# Fitting a Small Helical Protein to the Aromatic Face of an Ester Cyclase

## The chemical problem

The target was a bacterial ester cyclase, and the site was mixed. Its strands offered a greasy, aromatic floor: W98, F135, W137 and Y149, with C106, L108 and I151 among them. Charged K96, R100 and D63 interrupted that floor. Beside it lay N66, a helix with V154, L155 and L158, and a tail running from I164 to Y173. A binder had to cover the grease without stranding the polar groups.

Target sequence: MGLAPFTEADFVLSKEKRAEITAGLTERQAYMVNHWMDLHEVINRGDWDGMDQFFNTDSMTYDNPNRPDLGTYHVWKTSPQGLYTTFPPSIYRTLKAWGRGEDEICVLCHHHGKHTGGPYMGVQPTGNELNVLWFSWLRFRGDKIDHIYSISDVLTMLKDLEVIDVPQPVDPYK

The binder was a 67-residue minibinder with three helices. In the starting model, helix 1 lay on the aromatic strands, helix 2 ran from them to the target's helix and tail, and helix 3 touched the edge.

Starting binder: SDEKFAELAEILAKMANDDEEVLEILEEMAYNYEIYFKYIYDDDEDVEELMEFLREFLEIIREIRDS

The predicted pose of the binder on its target:
């Protein structure tokens, strides 16, 4: 797993951290990345009503190969809600960001928590730490998010949660 | 669709070209996805579109690695 070592201090979204993540971006791109990071702060405190302001909620769509069931905003919104209660303290943070034109960003993110809340995929809480990396490709319409395409490291998540026991990987390219 | 996959791949390739750590993460994720679906869901038709996505994604990561 390519997650760099971290401490609880790395969960604090300081002015300095924001500047680091948005370094080299245009003003518009930095707005979009900060908009995303502000959303994570809202999710991290369980403020579900506060999420709505970040999205074009009537038109927003979500794509994730592992979750084709989460296609629209209000359906997708149940995902961070469920993760919050299952893996407290559920922390989302942005590690790196890239801009594409005026209306798109791609972000590398980390989801941290502990399996102490409730069952997940048939597994009772193990107390194990959750550390999942994911990428999201976002498209804005105006000042709000209109589309998200996400891809996450599902295998690491399921292994860390003891949902599956994975054989030592053999490089499928050799 | 295919156009979305091509766009995602282009974006990820640029990110990986700018940052070796990103390339390593993408490579590990692509490898893990292939193991995950071959091992856990090989007989499940519901994941066929995901398997197609994974194959295209792996080809793109390989091209980045070989360049």
């Amino acid at each position: 797993m390519g997650l760099a070592p971290f401490t609880e201090a790395d969960f604090v979204l300081s002015k300095e951290k924001r500047a680091e993540i948005t370094a080299g971006l245009t003003e518009r791109q930095a707005y979009m990345v900060n908009h995303w990071m502000d959303l994570h702060e809202v999710i991290n405190r369980g403020d579900w009503d506060g999420m709505d302001q970040f999205f074009n909620t009537d038109s927003m769509t979500y794509d994730n190969p592992n979750r084709p069931d989460l296609g629209t905003y209000h359906v997708w919104k149940t995902s961070p809600q469920g993760l919050y209660t299952t893996f407290p303290p559920s922390i989302y943070r942005t590690l790196k960001a890239w801009g594409r034109g005026e209306d798109e960003i791609c972000v590398l993110c980390h989801h941290h928590g502990k399996h102490t809340g409730g069952p997940y995929m048939g597994v009772q809480p193990t107390g194990n730490e959750l550390n999942v990396l994911w990428f999201s490709w976002l498209r804005f319409r105006g000042d709000k998010i209109d589309h998200i395409y996400s891809i996450s490291d599902v295998l690491t998540m399921l292994k860390d949660l003891e949902v599956i026991d994975v054989p030592q990987p053999v490089d499928p390219y050799k | 669709s295919d156009e979305k996959f091509a766009e995602l791949a282009e974006i990820l390739a640029k990110m990986a070209n700018d940052d070796e750590e990103v390339l390593e993460i993408l490579e590990e994720m692509a490898y893990n996805y292939e193991i995950y679906f071959k091992y856990i869901y090989d007989d499940d038709e519901d994941v066929e579109e995901l398997m197609e996505f994974l194959r295209e994604f792996l080809e793109i990561i390989r091209e980045i690695r070989d360049s």

All structures and binding outcomes here were computed, and none has been tested in the laboratory. Each trial was compared with the reference, the best-ranked design up to that point.

## Trial 1: F5->L + L8->V + Y33->F

All three substitutions touched contact positions. On helix 1, F5 only grazed the target's Y149, while L8 packed against W137 and Y149. On helix 2, Y33 hydrogen-bonded to N66 and to the backbone of S152, and lay against V154.

Predicted affinity decreased, and the reference stayed as it was. The model gave no dependable placement for this variant, so its new contacts are unknown. One plausible factor is that phenylalanine has no hydroxyl to replace Y33's hydrogen bonds, but the three changes were not separated.

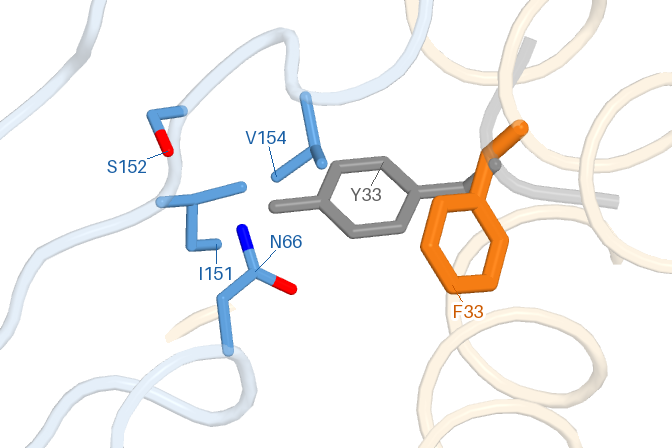
Close-up of Y33->F near the target's N66, I151, S152 and V154, with the old side chain in gray, the new one in orange and target residues in blue. Dashes in these pictures mark polar contacts in a single prediction; some don't hold up in repeat predictions, and the text doesn't count them.

## Trial 2: N32->R + Y33->D

These neighbors sat mid-helix 2. N32 hydrogen-bonded to the target's D153 and packed on L155; Y33 made the polar contacts just described.

This pair ranked far lower, leaving the reference unchanged. Again the binder could not be placed reliably. Aspartate is much shorter than tyrosine, so it probably could not span the same contacts. How much the arginine contributed cannot be told.

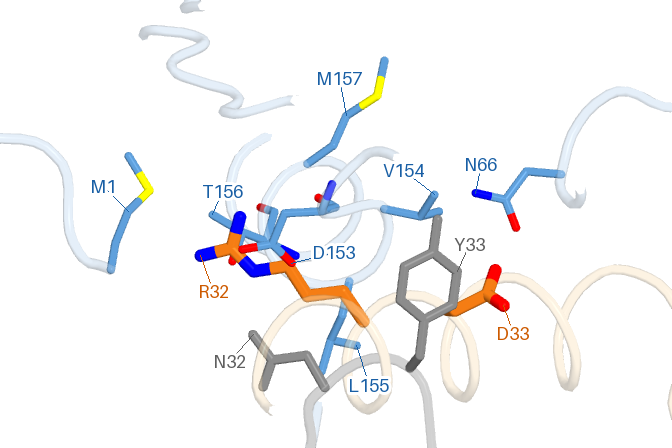
Close-up of Y33->D and N32->R, laid onto the earlier design's pose, near the target's N66, D153, V154 and L155.

## Trial 3: L8->F + L26->F + M29->I

Here the substitutions spanned two helices. L8 covered W137 and Y149, L26 met F135, and M29 touched F135, I151, S152 and D153.

The variant ranked level with the reference, which was kept. F8 reached further, across F135, S136, W137, Y149, S150 and I151. F26 still met F135, but I29 kept only F135 and D153. The wider reach at 8 may have been offset by the narrower one at 29.

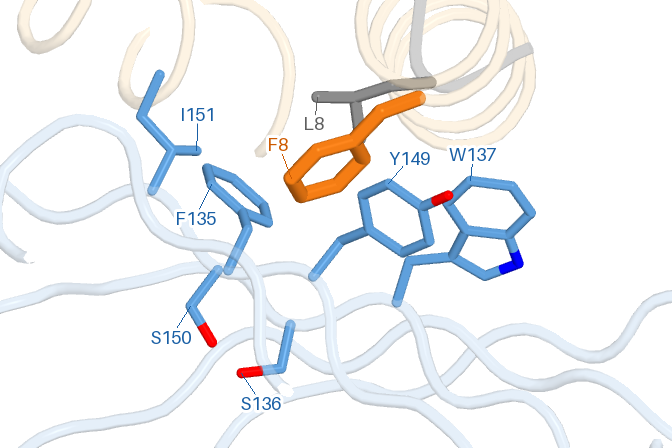
Close-up of L8->F near the target's F135, W137, Y149 and I151.

## Trial 4: M15->T + A16->I + M29->I

M15, near the end of helix 1, packed on W98, C106 and F135. Its neighbor A16 had no steady contact, and M29 was as before.

This combination was predicted to bind better and became the reference. T15 kept W98 and C106, I16 newly covered W98 and F135, and I29 held M29's contacts while adding L133. Against that, E7 lost its salt bridge with R100. Extra greasy cover from I16 is a likely contributor, though no trial isolated it.

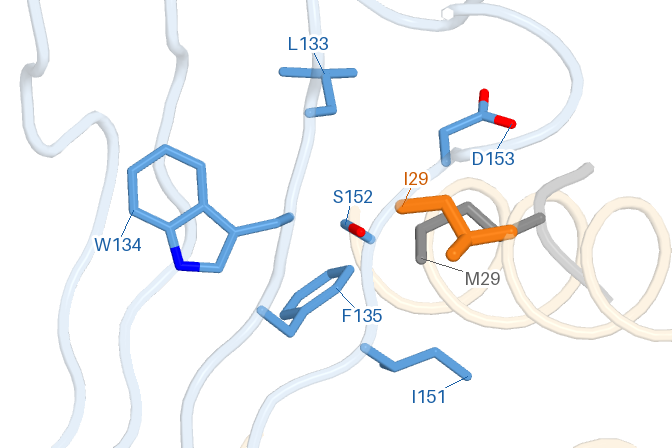
Close-up of M29->I near the target's L133, F135, I151 and D153.

## Trial 5: Y36->G + Y39->D

Both tyrosines sat late in helix 2. Y36 hydrogen-bonded to N66 and packed on V154, L155 and L158, while Y39 lay against V166.

Predicted affinity decreased sharply, so the reference held. No trustworthy pose came back. Glycine has no side chain to cover the greasy patch and aspartate brings a charge to it, which together could account for the drop.

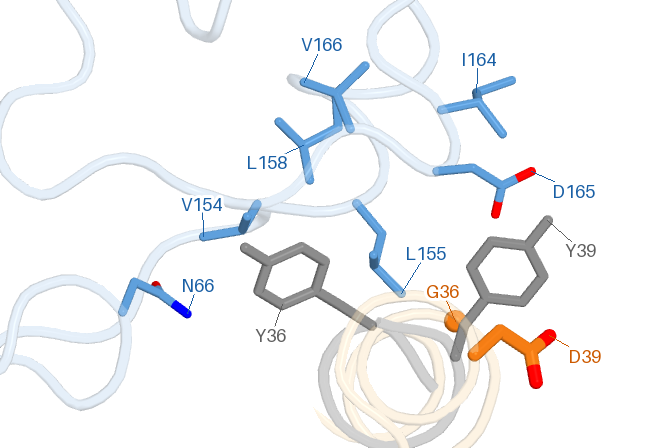
Close-up of Y36->G and Y39->D near the target's N66, V154, L158 and V166.

## Trial 6: L26->F + E28->N + R62->E

On helix 2, L26 packed on F135 and E28 made slight contact with M1 and G2. R62, on helix 3, lay against Y173 in the target's tail.

The trio ranked lower and was not carried forward. F26 kept F135 and added I151, and N28 still brushed M1, but E62 touched nothing steadily. Losing the arginine's contact with Y173 may have hurt, although I29 and F57 also lost contacts and the changes came as a set.

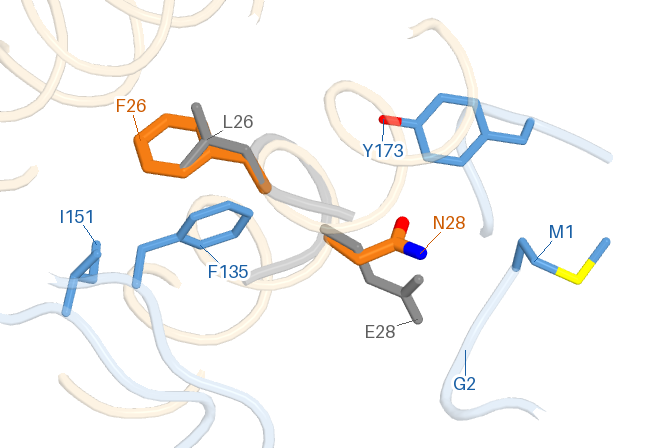
Close-up of L26->F and E28->N near the target's M1, G2, F135 and I151.

## Trial 7: D19->F + L26->I

D19, in the loop between helices 1 and 2, formed a salt bridge with the target's K96. L26 again packed on F135.

The model predicted far worse binding, and the reference remained. The variant's position was too uncertain to read contacts from. Phenylalanine carries no charge to pair with K96, the likeliest single reason, but isoleucine at 26 was never tried alone.

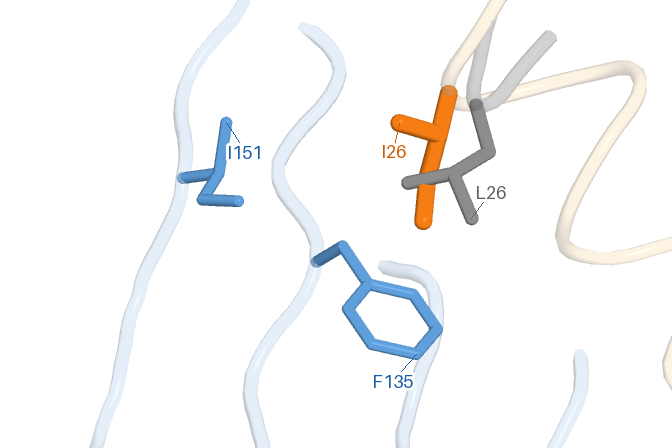
Close-up of L26->I near the target's F135 and I151.

## Trial 8: L8->F + Y33->Q

In this reference, L8 packed on W137, Y149 and I151. Y33 hydrogen-bonded to N64 and to the backbone of N66, and packed broadly from P65 to V154.

Predicted affinity increased, and both substitutions entered the reference. F8 added S150 to the leucine's contacts. Q33 packed only on I151, yet hydrogen-bonded to N66 and to the backbone of S152. An uncharged polar side chain long enough to reach both may suit this spot, although F8 could equally have driven the gain.

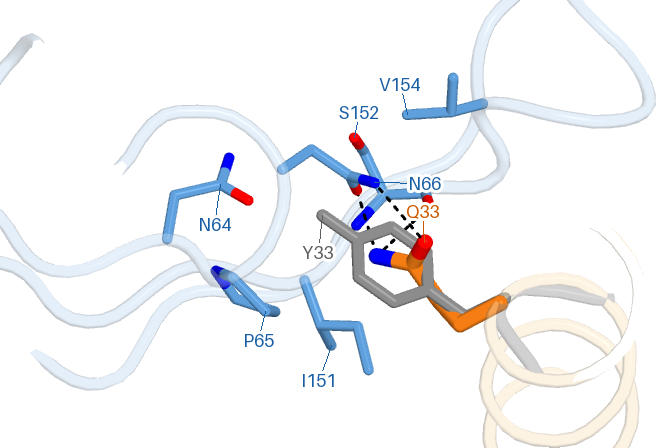
Close-up of Y33->Q near the target's N64, N66, I151 and S152.

## Trial 9: D19->V + R62->K

Each old residue made a salt bridge: D19 with K96, and R62 with D171, where it also packed on Y173.

The outcome was a far lower rank, and the reference was retained. Neither V19 nor K62 held a steady contact. The whole binder shifted, and K4 lost its salt bridge with D63. Valine could not replace the acid opposite K96, a probable part of the problem. Lysine kept the positive charge at 62, so charge alone does not explain the loss there.

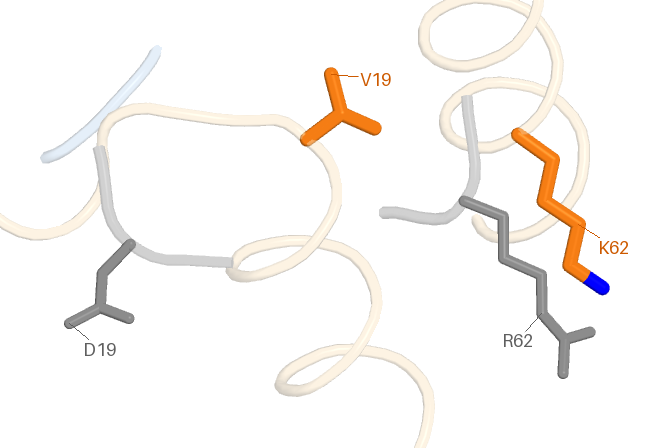
Close-up of R62->K and D19->V, with the old binder laid onto the new pose and no target residue close enough to be drawn.

## Trial 10: I40->K + V47->A

I40, near the end of helix 2, packed on the target's I164. V47, at the start of helix 3, had no steady contact.

The double substitution ranked higher and became the reference. K40 merely skimmed N66, and A47 remained without contact. Y36 and Y39 now covered I164, which may have made up for the lost isoleucine. The contacts do not otherwise explain the gain.

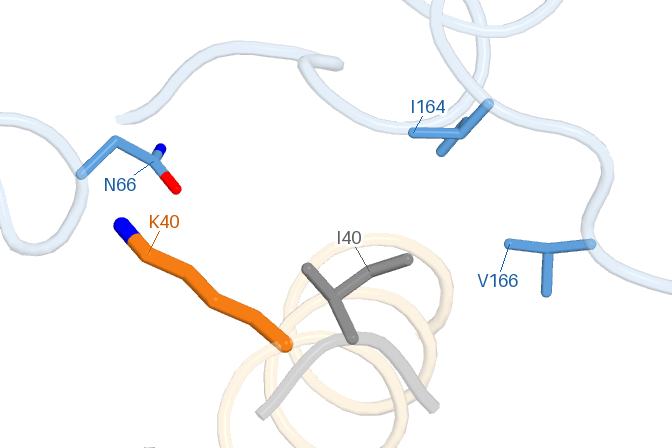
Close-up of I40->K near the target's N66, I164 and V166.

## Trial 11: I11->V + V22->A

Both changes trimmed greasy side chains. I11 packed on R100 and W137 from helix 1; V22, on helix 2, touched K96, W98, L108 and F135.

This version was predicted to bind better, and the reference took on both. V11 kept both contacts, while A22 kept only W98. D19 meanwhile gained packing on K96 and W98. Less bulk at 22 may have let the neighboring loop settle closer, but that is an inference from a paired change.

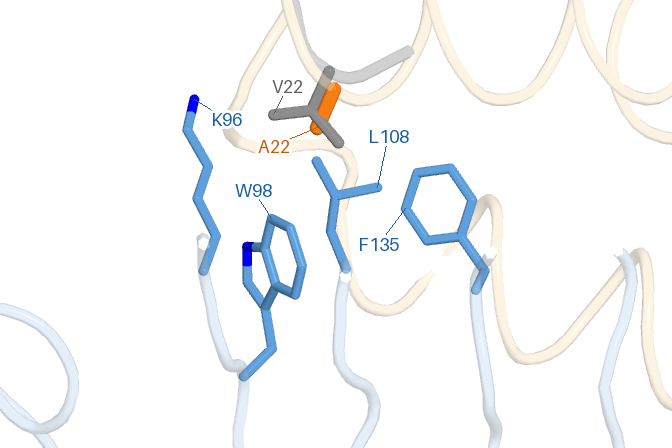
Close-up of V22->A near the target's K96, W98, L108 and F135.

## Trial 12: I25->L + Y39->M + M51->F

I25 packed on L108 and F135, Y39 on I164 and V166. M51, on helix 3, had no steady contact.

Predicted affinity barely moved, and the reference was kept. L25 added M1 and L133, M39 kept only V166, and F51 still touched nothing. N32 also lost a hydrogen bond to T156. Gains at one end probably balanced losses at the other.

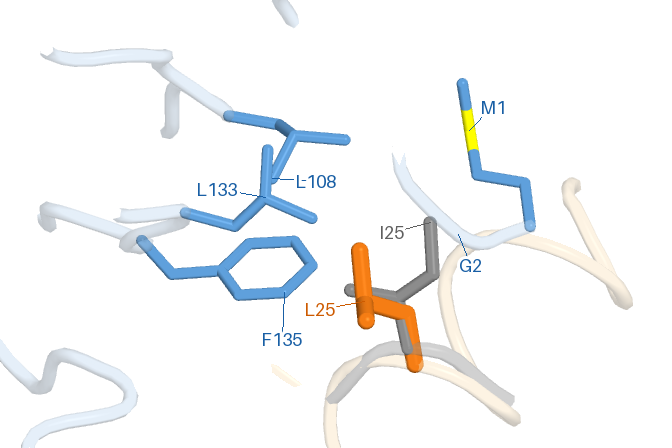
Close-up of I25->L near the target's M1, L108, L133 and F135.

## Trial 13: L12->V + L26->F + L54->I

L12 packed on C106 and F135 from helix 1, L26 on F135 from helix 2, and L54 on P65 from helix 3.

The set ranked higher, and all three substitutions joined the reference. V12 and F26 kept the old contacts, while I54 lost P65. Elsewhere, I25 gained G2 and Y31 gained a hydrogen bond to the backbone of P169. An aromatic ring at 26 may suit F135, but F26 had not helped in its earlier combinations, so the credit stays shared.

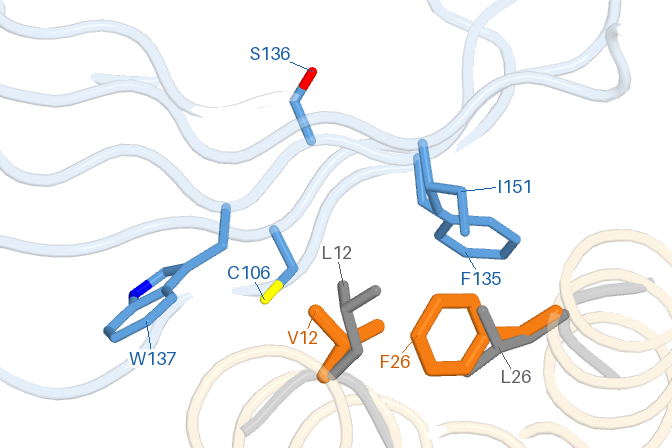
Close-up of L12->V and L26->F near the target's C106, F135, W137 and I151.

## Trial 14: E24->A + Y39->M

E24, on helix 2, had no steady contact. Y39 packed on I164 and V166.

The pair came out even with the reference, which did not change. A24 picked up M1, but M39 again lost I164. The hydrogen bonds from Y31 to the backbone of P169 and from N32 to T156 also disappeared. Small gains and losses seem to have canceled.

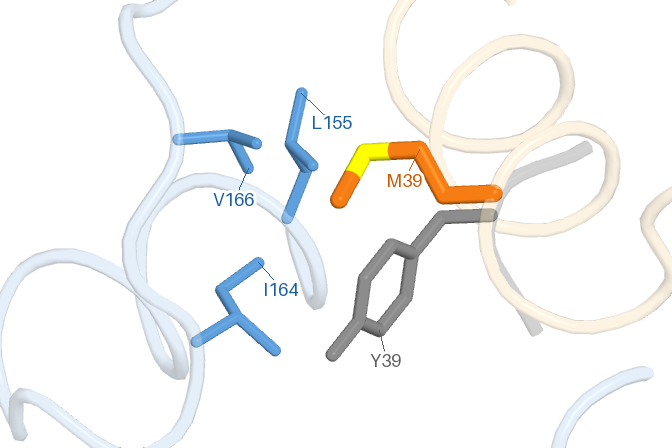
Close-up of Y39->M near the target's L155, I164 and V166.

## Trial 15: F5->I + Y36->V

F5 now packed on N64 and P65, and Y36 covered V154, L155, L158 and I164.

Predicted affinity decreased, and the substitutions were dropped. I5 only grazed Y149, and V36 kept just V154 and L155. N32 also lost its hydrogen bond to T156. Both replacements were smaller, and reduced cover is the likely reason.

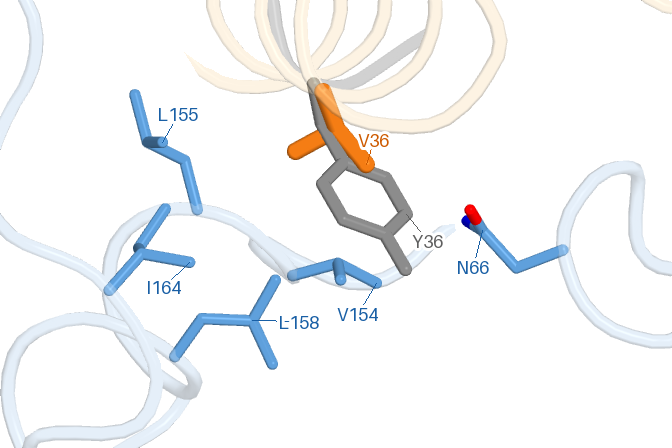
Close-up of Y36->V near the target's N66, V154, L158 and I164.

## The best design

The design from trial 13 ranked highest overall, and was predicted to bind far better than the starting binder.

Best binder: SDEKFAEFAEVVAKTINDDEEALEIFEEIAYNQEIYFKYKYDDDEDAEELMEFIREFLEIIREIRDS

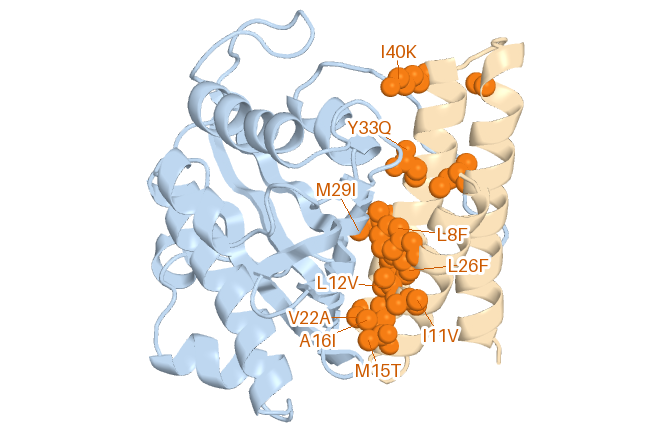
The whole final complex, with the target in pale blue, the binder in pale orange and the side chains that differ from the start as orange spheres.

## What this target wants from a binder

The predictions favored greasy cover over the aromatic strands. F8 lay on W137 and Y149, V12 and F26 on F135, and I16 on W98 and F135. Position 8 seemed to want an aromatic: phenylalanine appeared in level and better-ranked variants, valine in a worse one. The case for F26 is weaker, since its results varied with its partners. Modest side chains at 11 and 22 were tolerated, so more bulk is not always better.

Charge mattered at the edges. An acid at 19 faced K96, and both uncharged replacements ranked far lower. Arginine at 62 met D171 and Y173; glutamate and lysine there both appeared in worse variants, though never alone.

Position 33 favored an uncharged polar side chain that could reach N66. Glutamine fared better than tyrosine in its pairing, while phenylalanine and aspartate appeared in variants that fared worse. Y36 is best kept large and aromatic over V154, L155, L158 and I164, since both smaller replacements came with losses. Position 39 was more forgiving: methionine changed little, whereas aspartate came with a sharp drop.

The predictions therefore advise against removing the acid opposite K96, shrinking F5 or Y36, or placing an acid at 33. Most substitutions were tested together, so these are leads for single-change tests, not settled rules.